Editing an antibody Fv against a bacterial ferredoxin

The target is the ferredoxin subunit of a bacterial methanesulfonate monooxygenase. The site is a patch of short strands and adjoining loops.

Target sequence: MSWTYLCDAADVAPNSLKLVDANDIRVVVANYGSGFRAIPPICPHMEEPLDESGVIANCVLTCTKHLWAWNLISLELLGETEKPLKTYELKEEDGKLLAFIAEELTYDFEEEDDMDDDFFSKS

Starting Fv: VH: QVQLVQSGAEVKKPGASVKVSCKAFGYTSLYQITHWVRQAPGQGLEWVGWIVPLDGKTNYAQKFQGRVTMTRDTSISTAYMELSRLRSDDTAVYYCARQGEYSPSLEIWGQGTMVTVSS VL: DIQMTQSPSSVSASVGDRVTIACRASESVLFFLNWYQQRPGKAPQLLIYAASKLQSGVPSRFSGSGSGTDFTLTINSLQPEDFATYYCQQSLSSPDTFGGGTKLEIK

Backbone model:
Amino acid sequence: MSWTYLCDAADVAPNSLKLVDANDIRVVVANYGSGFRAIPPICPHMEEPLDESGVIANCVLTCTKHLWAWNLISLELLGETEKPLKTYELKEEDGKLLAFIAEELTYDFEEEDDMDDDFFSKS
Amino acid sequence: QVQLVQSGAEVKKPGASVKVSCKAFGYTSLYQITHWVRQAPGQGLEWVGWIVPLDGKTNYAQKFQGRVTMTRDTSISTAYMELSRLRSDDTAVYYCARQGEYSPSLEIWGQGTMVTVSS
Amino acid sequence: DIQMTQSPSSVSASVGDRVTIACRASESVLFFLNWYQQRPGKAPQLLIYAASKLQSGVPSRFSGSGSGTDFTLTINSLQPEDFATYYCQQSLSSPDTFGGGTKLEIK
Repeated sequence: MSWTYLCDAADVAPNSLKLVDANDIRVVVANYGSGFRAIPPICPHMEEPLDESGVIANCVLTCTKHLWAWNLISLELLGETEKPLKTYELKEEDGKLLAFIAEELTYDFEEEDDMDDDFFSKS
Repeated sequence: QVQLVQSGAEVKKPGASVKVSCKAFGYTSLYQITHWVRQAPGQGLEWVGWIVPLDGKTNYAQKFQGRVTMTRDTSISTAYMELSRLRSDDTAVYYCARQGEYSPSLEIWGQGTMVTVSS
Repeated sequence: DIQMTQSPSSVSASVGDRVTIACRASESVLFFLNWYQQRPGKAPQLLIYAASKLQSGVPSRFSGSGSGTDFTLTINSLQPEDFATYYCQQSLSSPDTFGGGTKLEIK
């Protein structure tokens, strides 16, 4: 596998997520204002599509369904987040974003993690 | 632990510029965003913007766009905020604050720098 | 911009009282809501982050609750050092915005 074109950098506004198709592999491009990340399209907590449920602010990506969050600069886990965000190596050349895709990055989901709305009802 | 120490009070004329410094002591990280927040006398808190020490990228509140410049010198762990074309309503205490490493909150605050703009 | 509205703007209370302060966001901030204490002449200090998480070193008489748009700071058994101004702040959507503050005064 080699460096694969994702999209033009200008196609992803600051604080936005864009789903792209890179040779039949779906990738989300995140522009967090001071940089970009290329990530799998779903939240590592549950199979939530990050281009729909993800929000970026102050360089933090939050999945709004169950409120897991990551610092996009350091990739550190925030709050009660329990799994790291997987990333593809990314570079920008001549206004184009490319990722090194050796294989599709995926998450293992344990049995029946769905239906967890507890984050909204507690502290 | 980490402390933020700011430069001393300044008195300026309208139309001038001011540059406030914020030096970090203790453990620091290039990933820890530095925010600037101001407070006019008797008023609440107003966000000015932030800077990422790693690459110097900034994000300014629209109100200050074109008048504020935030920079840093990582060799001395210092962030700067420069505000130009000062007006009397820029009179305020200017705080630097560090974003939490595990939380998007303003975890550590400098002592504040009073900037007075008067004729 | 997300507007943050605090109520009341001021409150008088006695040592030992329980006080609640409300903060409302103009749109959901999830639980990315922080509370700060500012004593006269001092910098703000973080009390509560993520709506309900107590910052290290903050006494347990402080607690935060809420999510989405409606949040509450509660101070149980007020102490003399608690008479200060309190600010909420959302940290989900740029620009970060603060409530107008609540001044807690001794009765």

All structures here are computed, and every effect on binding is predicted from them rather than measured. Numbering is sequential along each chain. Binder residues are marked VH or VL, and unmarked residues are the target's.

At the start, VH Trp50, VH Gln99 and VL Asp96 hydrogen-bond to Asn58. VH covers Cys59 and Ile73, while VL lies against Val55, Thr62, Thr64 and Leu67. This is our first working design.

Round 1 puts asparagine in place of VH Tyr31, glutamine in place of VH Lys57 and valine in place of VL Leu30. The tyrosine rests on Ile73 and Ser74, the lysine on Ser34 and the leucine on Thr64. Under these edits, predicted affinity moves downward. No reliable pose emerges, so the contacts offer no explanation.

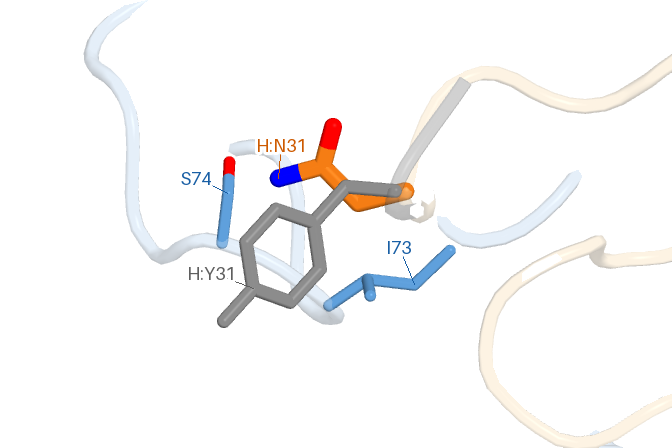
Asparagine (orange) in place of VH Tyr31 (gray), beside target Ile73 and Ser74 (blue). These views use one predicted model apiece and draw its polar contacts as dashes; only those that persist from model to model count as bonds in the text.

Round 2 tries asparagine in place of VH Asp55, which grazes Ser34, and valine in place of VH Tyr102, which grazes Leu78 and Gly79. The modelled variant seems no different as a binder. The asparagine hydrogen-bonds to the Ser34 backbone and the valine keeps the faint contacts, but neither edit is retained.

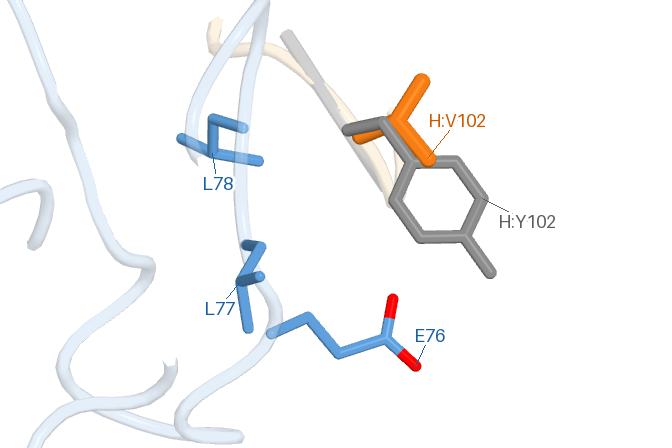
Valine in place of VH Tyr102, with Glu76, Leu77 and Leu78.

Round 3 has lysine in place of VL Phe31, which lies on Leu67, and tyrosine in place of VL Asp96, which bonds to Asn58. The variant is expected to fall far short of the working design. Its pose is uncertain, so lost hydrophobic packing and crowding at Asn58 are only possibilities.

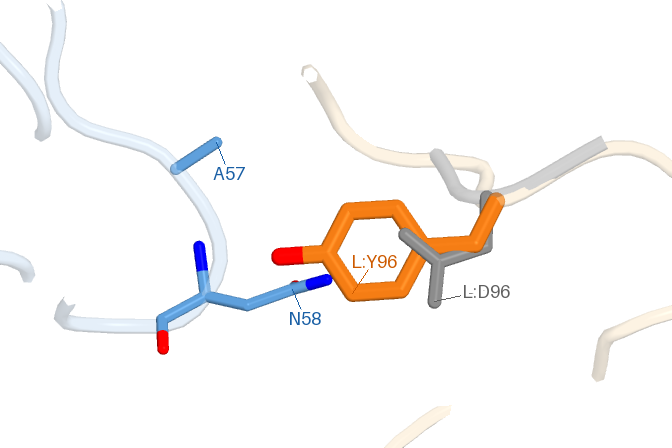
Tyrosine in place of VL Asp96, overlaid on the earlier pose beside Ala57 and Asn58.

Round 4 brings aspartate in place of VH Trp50, serine in place of VL Phe32 and tryptophan in place of VL Ser91. The old residues respectively engage Asn58 and Cys59, cover Thr62, and skim Ala57 and Asn58. Predicted affinity goes down sharply. The complex cannot be placed with confidence, though stripping out two aromatic contacts is plausibly costly.

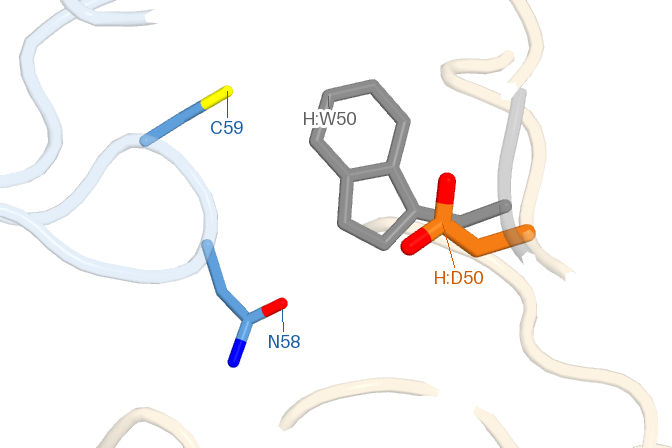
Aspartate in place of VH Trp50, with Asn58 and Cys59.

Round 5 tests valine in place of VH Tyr31, on Ile73 and Ser74, and serine in place of VL Leu30, on Thr64. Computed affinity is lower. The valine keeps only Ser74, the serine hardly reaches Thr64, and VH Ile33 trades Ile73 for Asn58. Thinner packing probably contributes.

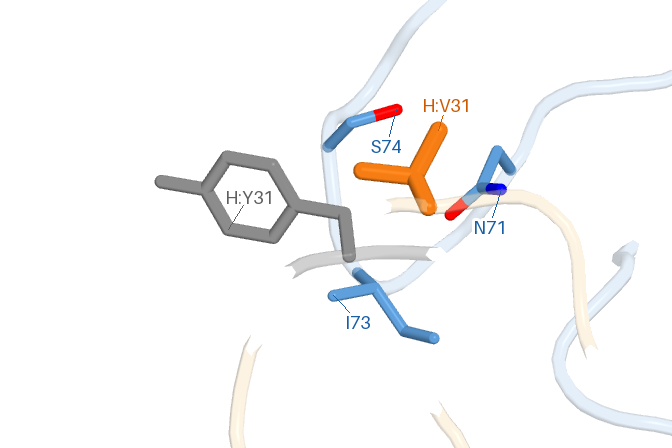
Valine in place of VH Tyr31, with Asn71, Ile73 and Ser74.

Round 6 puts tyrosine in place of VH Leu54, which brushes Ile73, and threonine in place of VH Ser103, which has no stable contact. The predicted effect on binding is an improvement, and both edits enter the working design. The new residues only graze Ile73 and Thr62, respectively. The VH Tyr31 backbone gains a hydrogen bond to Asn71 while VL Leu92 loosens from Val55, so the benefit may be indirect.

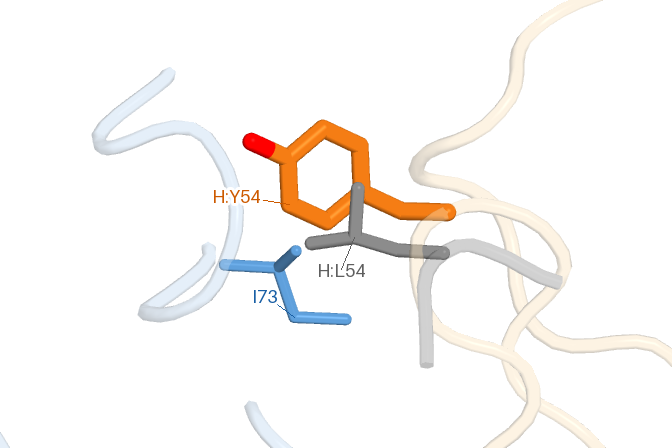
Tyrosine in place of VH Leu54, with Ile73.

Round 7 tries lysine in place of VL Phe31, whose ring now covers Thr62, Thr64 and Leu67. Under this edit, modelled affinity drops. The lysine finds no lasting partner, although VL Leu92 regains Val55. This patch of methyl groups and leucine apparently prefers a broad nonpolar face to a flexible charged chain.

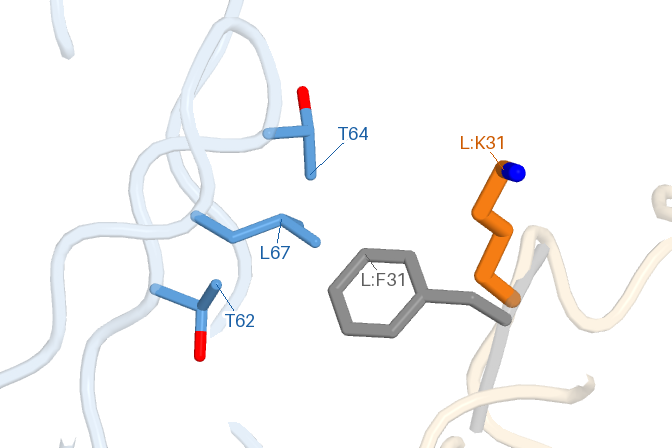
Lysine in place of VL Phe31, with Thr62, Thr64 and Leu67.

Round 8 combines arginine in place of VH Lys57, phenylalanine in place of VH Tyr102 and tryptophan in place of VL Leu92. The lysine meets Ser34, the tyrosine bonds to the Leu67 backbone and rests on Leu78 and Gly79, and the leucine skims Val55 through Ala57. As modelled, the variant seems a much weaker binder. Without a dependable pose, the cause stays open.

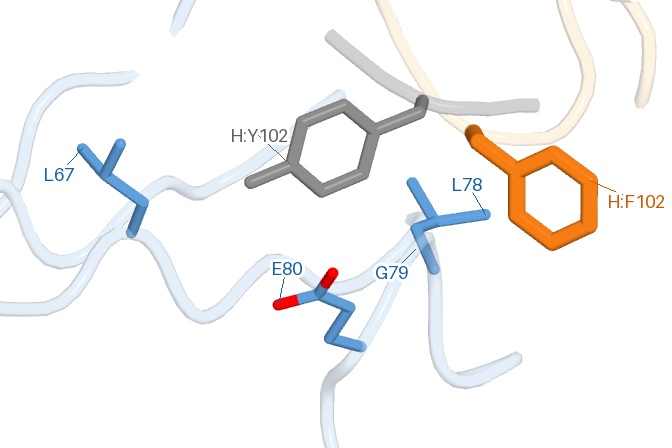
Phenylalanine in place of VH Tyr102, overlaid on the earlier pose beside Leu67, Leu78 and Gly79.

Round 9 has isoleucine in place of VH Tyr102, the residue contacting Leu67, Leu78 and Gly79. Predicted affinity goes up, and the edit is kept. Isoleucine gives up the hydrogen bond but still lies against Leu78 and Gly79. VH Glu101 now meets Leu78 and bonds to the Gly79 backbone, and VL Lys53 reaches Leu67. Removing the ring may let these neighbours settle closer.

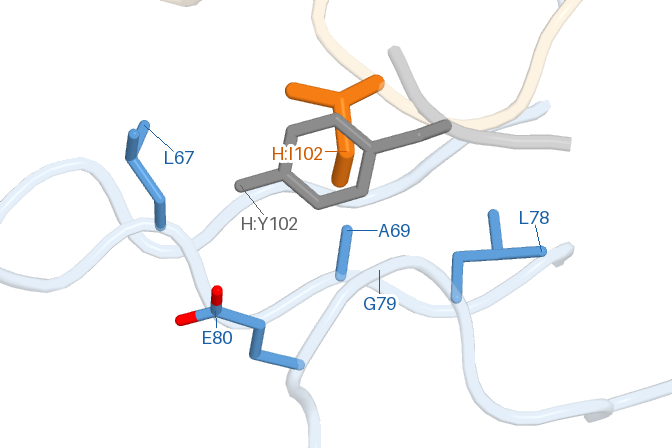
Isoleucine in place of VH Tyr102, with Leu67, Leu78 and Gly79.

Round 10 brings alanine in place of VH Pro104, isoleucine in place of VL Ser91 and glutamate in place of VL Ser94. The proline sits against Ala57, Asn58 and Val60, VL Ser91 brushes the first two, and VL Ser94 has no regular partner. The variant is expected to fall short of the working design. The alanine only grazes Val60, the isoleucine adds no contact, and the glutamate bonds to Asn15. VH Lys57 and VH Glu101 lose their bonds to the target backbone, suggesting a wider disturbance.

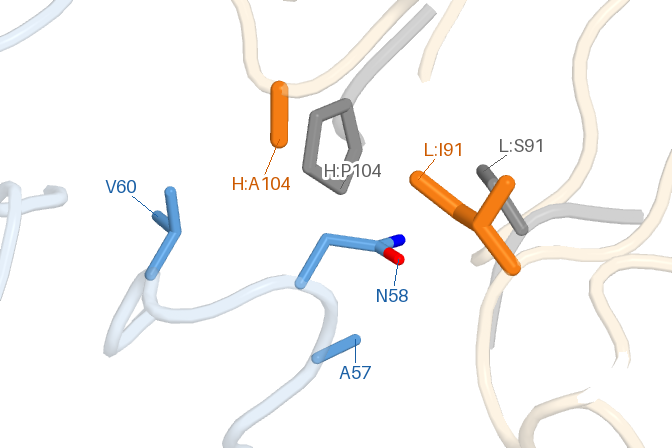
Alanine in place of VH Pro104 and isoleucine in place of VL Ser91, with Ala57, Asn58 and Val60.

Round 11 isolates glutamate in place of the unengaged VL Ser94. Computed affinity is far lower. The glutamate hydrogen-bonds to Asn15 and the Asn58 backbone, but VH Glu101 loses its bond to Gly79, and both it and VH Ile102 come off Leu78. The new bonds may pull the Fv away from that loop.

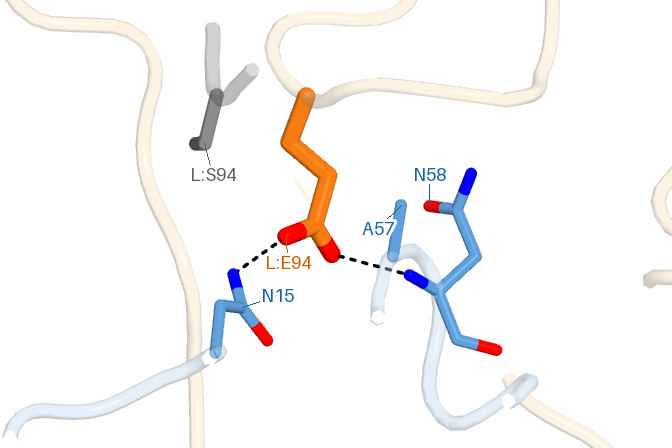
Glutamate in place of VL Ser94, with Asn15, Ala57 and Asn58.

Round 12 tests serine in place of VH Tyr31, which contacts Asn71, Ile73 and Ser74, and isoleucine in place of VH Val52, on Ile73. The predicted effect is neutral, and the working design stands. Both new residues touch Ile73, and the serine adds a hydrogen bond to Asn71, perhaps offsetting the loss of Ser74.

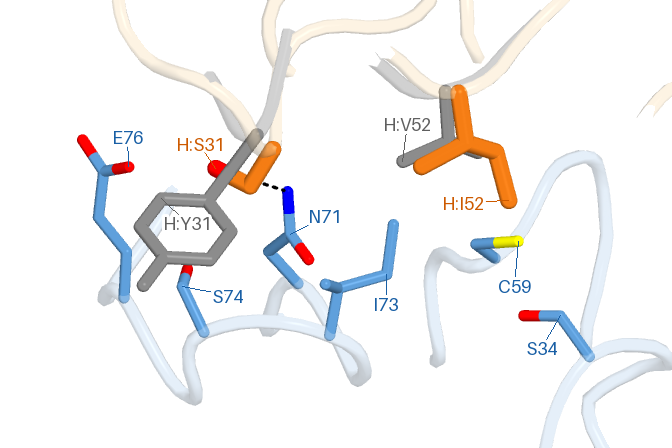
Serine in place of VH Tyr31 and isoleucine in place of VH Val52, with Asn71, Ile73 and Ser74.

Round 13 pairs aspartate in place of VH Ile102, on Leu78 and Gly79, with glutamate in place of the unengaged VL Ser94. Under these edits, predicted affinity moves steeply downward. The glutamate again bonds to Asn15 and Asn58, the aspartate keeps only Gly79, and VH Glu101 leaves Leu78. Since the glutamate alone brings a large predicted loss, this says little about the aspartate.

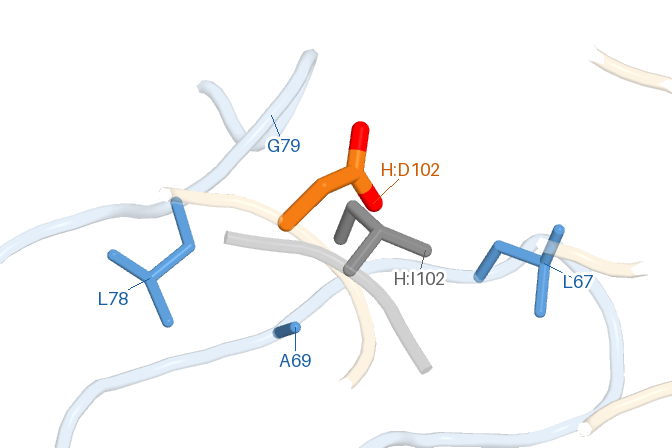
Aspartate in place of VH Ile102, with Leu78 and Gly79.

Round 14 puts aspartate in place of VH Leu30, isoleucine in place of VH Val52 and aspartate in place of VH Ile102. The first position has no stable contact, the second meets Ile73, and the third Leu78 and Gly79. The modelled variant seems a stronger binder, and all three edits carry forward. VH Asp30 stays free, VH Ile52 keeps Ile73, and VH Asp102 keeps Gly79. VH Glu101 leaves Leu78, pairs backbone to backbone with Gly79 and no longer sits near Glu76. Relieved charge repulsion could help, but round 13 shows the same rearrangement, and no single edit can take the credit.

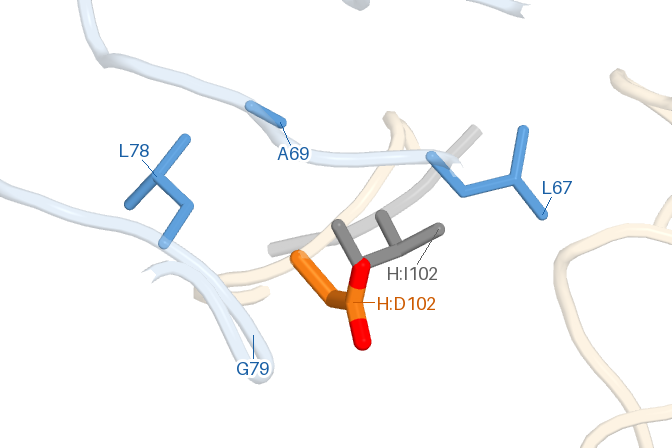
Aspartate in place of VH Ile102, with Leu67, Ala69, Leu78 and Gly79.

Round 15 tries aspartate in place of VH Glu101, whose backbone bonds to Gly79. Predicted affinity stays about the same, and the glutamate remains. The bond survives in the variant, presumably because a main-chain contact depends little on side-chain length.

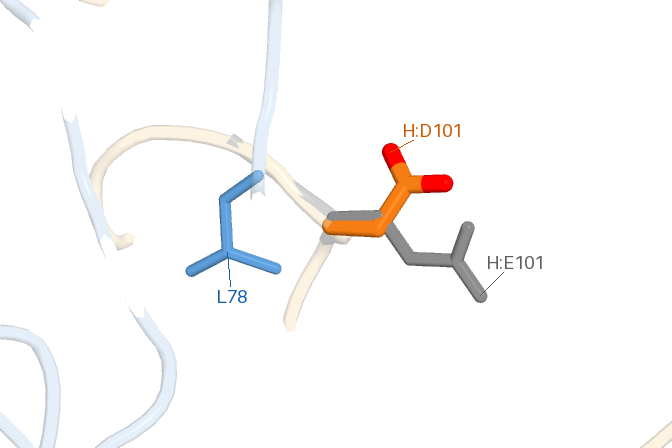
Aspartate in place of VH Glu101, with Leu78.

Round 16 combines leucine in place of VH Ile33, methionine in place of VH Ile52 and asparagine in place of VH Pro104. Both isoleucines touch Ile73, the first also Asn58 and Cys59, and the proline covers Ala57, Asn58 and Val60. The variant is expected to bind far less well than the working design. The leucine keeps only Asn58 and the asparagine only Ala57, and VH Lys57 loses its bond to Ser34. The methionine spans Cys59 and Ile73, VH Tyr54 closes on Ile73 and VL Lys53 forms a salt bridge with Glu80, but these apparently cannot replace the central packing.

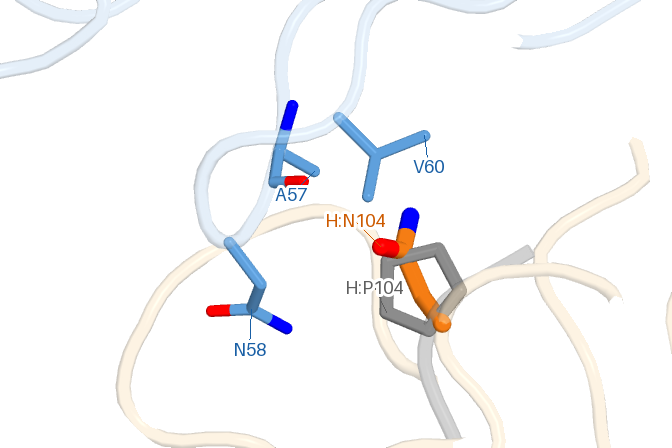
Asparagine in place of VH Pro104, with Ala57, Asn58 and Val60.

Round 17 tests threonine in place of VH Asp102, which rests on Gly79. Computed affinity is similar, and the aspartate stays. The threonine only skims Leu78 and Gly79, so neither a charge nor close packing seems essential here.

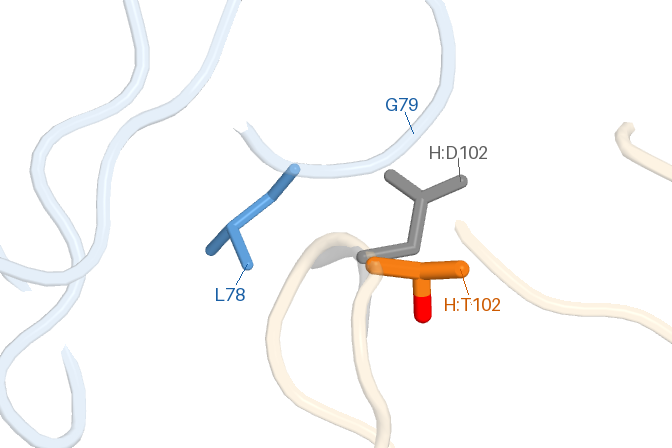
Threonine in place of VH Asp102, with Leu78 and Gly79.

The best design is that of round 14, predicted to bind far better than the start. It carries VH Asp30, VH Ile52, VH Tyr54, VH Asp102 and VH Thr103, with VL unchanged.

Final Fv: VH: QVQLVQSGAEVKKPGASVKVSCKAFGYTSDYQITHWVRQAPGQGLEWVGWIIPYDGKTNYAQKFQGRVTMTRDTSISTAYMELSRLRSDDTAVYYCARQGEDTPSLEIWGQGTMVTVSS VL: DIQMTQSPSSVSASVGDRVTIACRASESVLFFLNWYQQRPGKAPQLLIYAASKLQSGVPSRFSGSGSGTDFTLTINSLQPEDFATYYCQQSLSSPDTFGGGTKLEIK

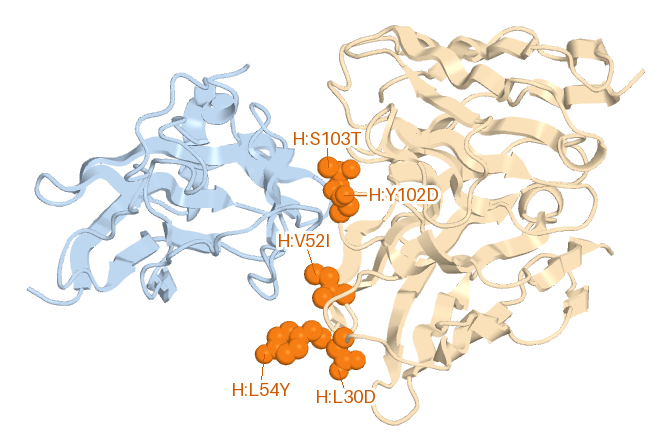
The final complex, with the target pale blue, the binder pale orange and the changed side chains as orange spheres.

The predictions favor a binder that surrounds Asn58 with hydrogen-bond partners, here VH Trp50, VH Gln99, VL Asp96 and the VL Ser91 backbone. Compact nonpolar side chains at VH Ile33, VH Ile52 and VH Pro104 cover Ala57 through Val60 and Ile73, although none is tested alone. The aromatic faces of VL Phe31 and VL Phe32 suit Leu67, Val55 and Thr62, while VH Tyr31 and VH Lys57 add packing and hydrogen bonds around Asn71 and Ser34. Near Gly79, the models favor a backbone contact from VH position 101 and accept several side chains smaller than tyrosine at VH position 102.

They disfavor lysine in place of VL Phe31, glutamate in place of VL Ser94, and combined edits that disturb the residues around Asn58. An added hydrogen bond is no sure predicted gain, especially when contacts elsewhere are lost with it.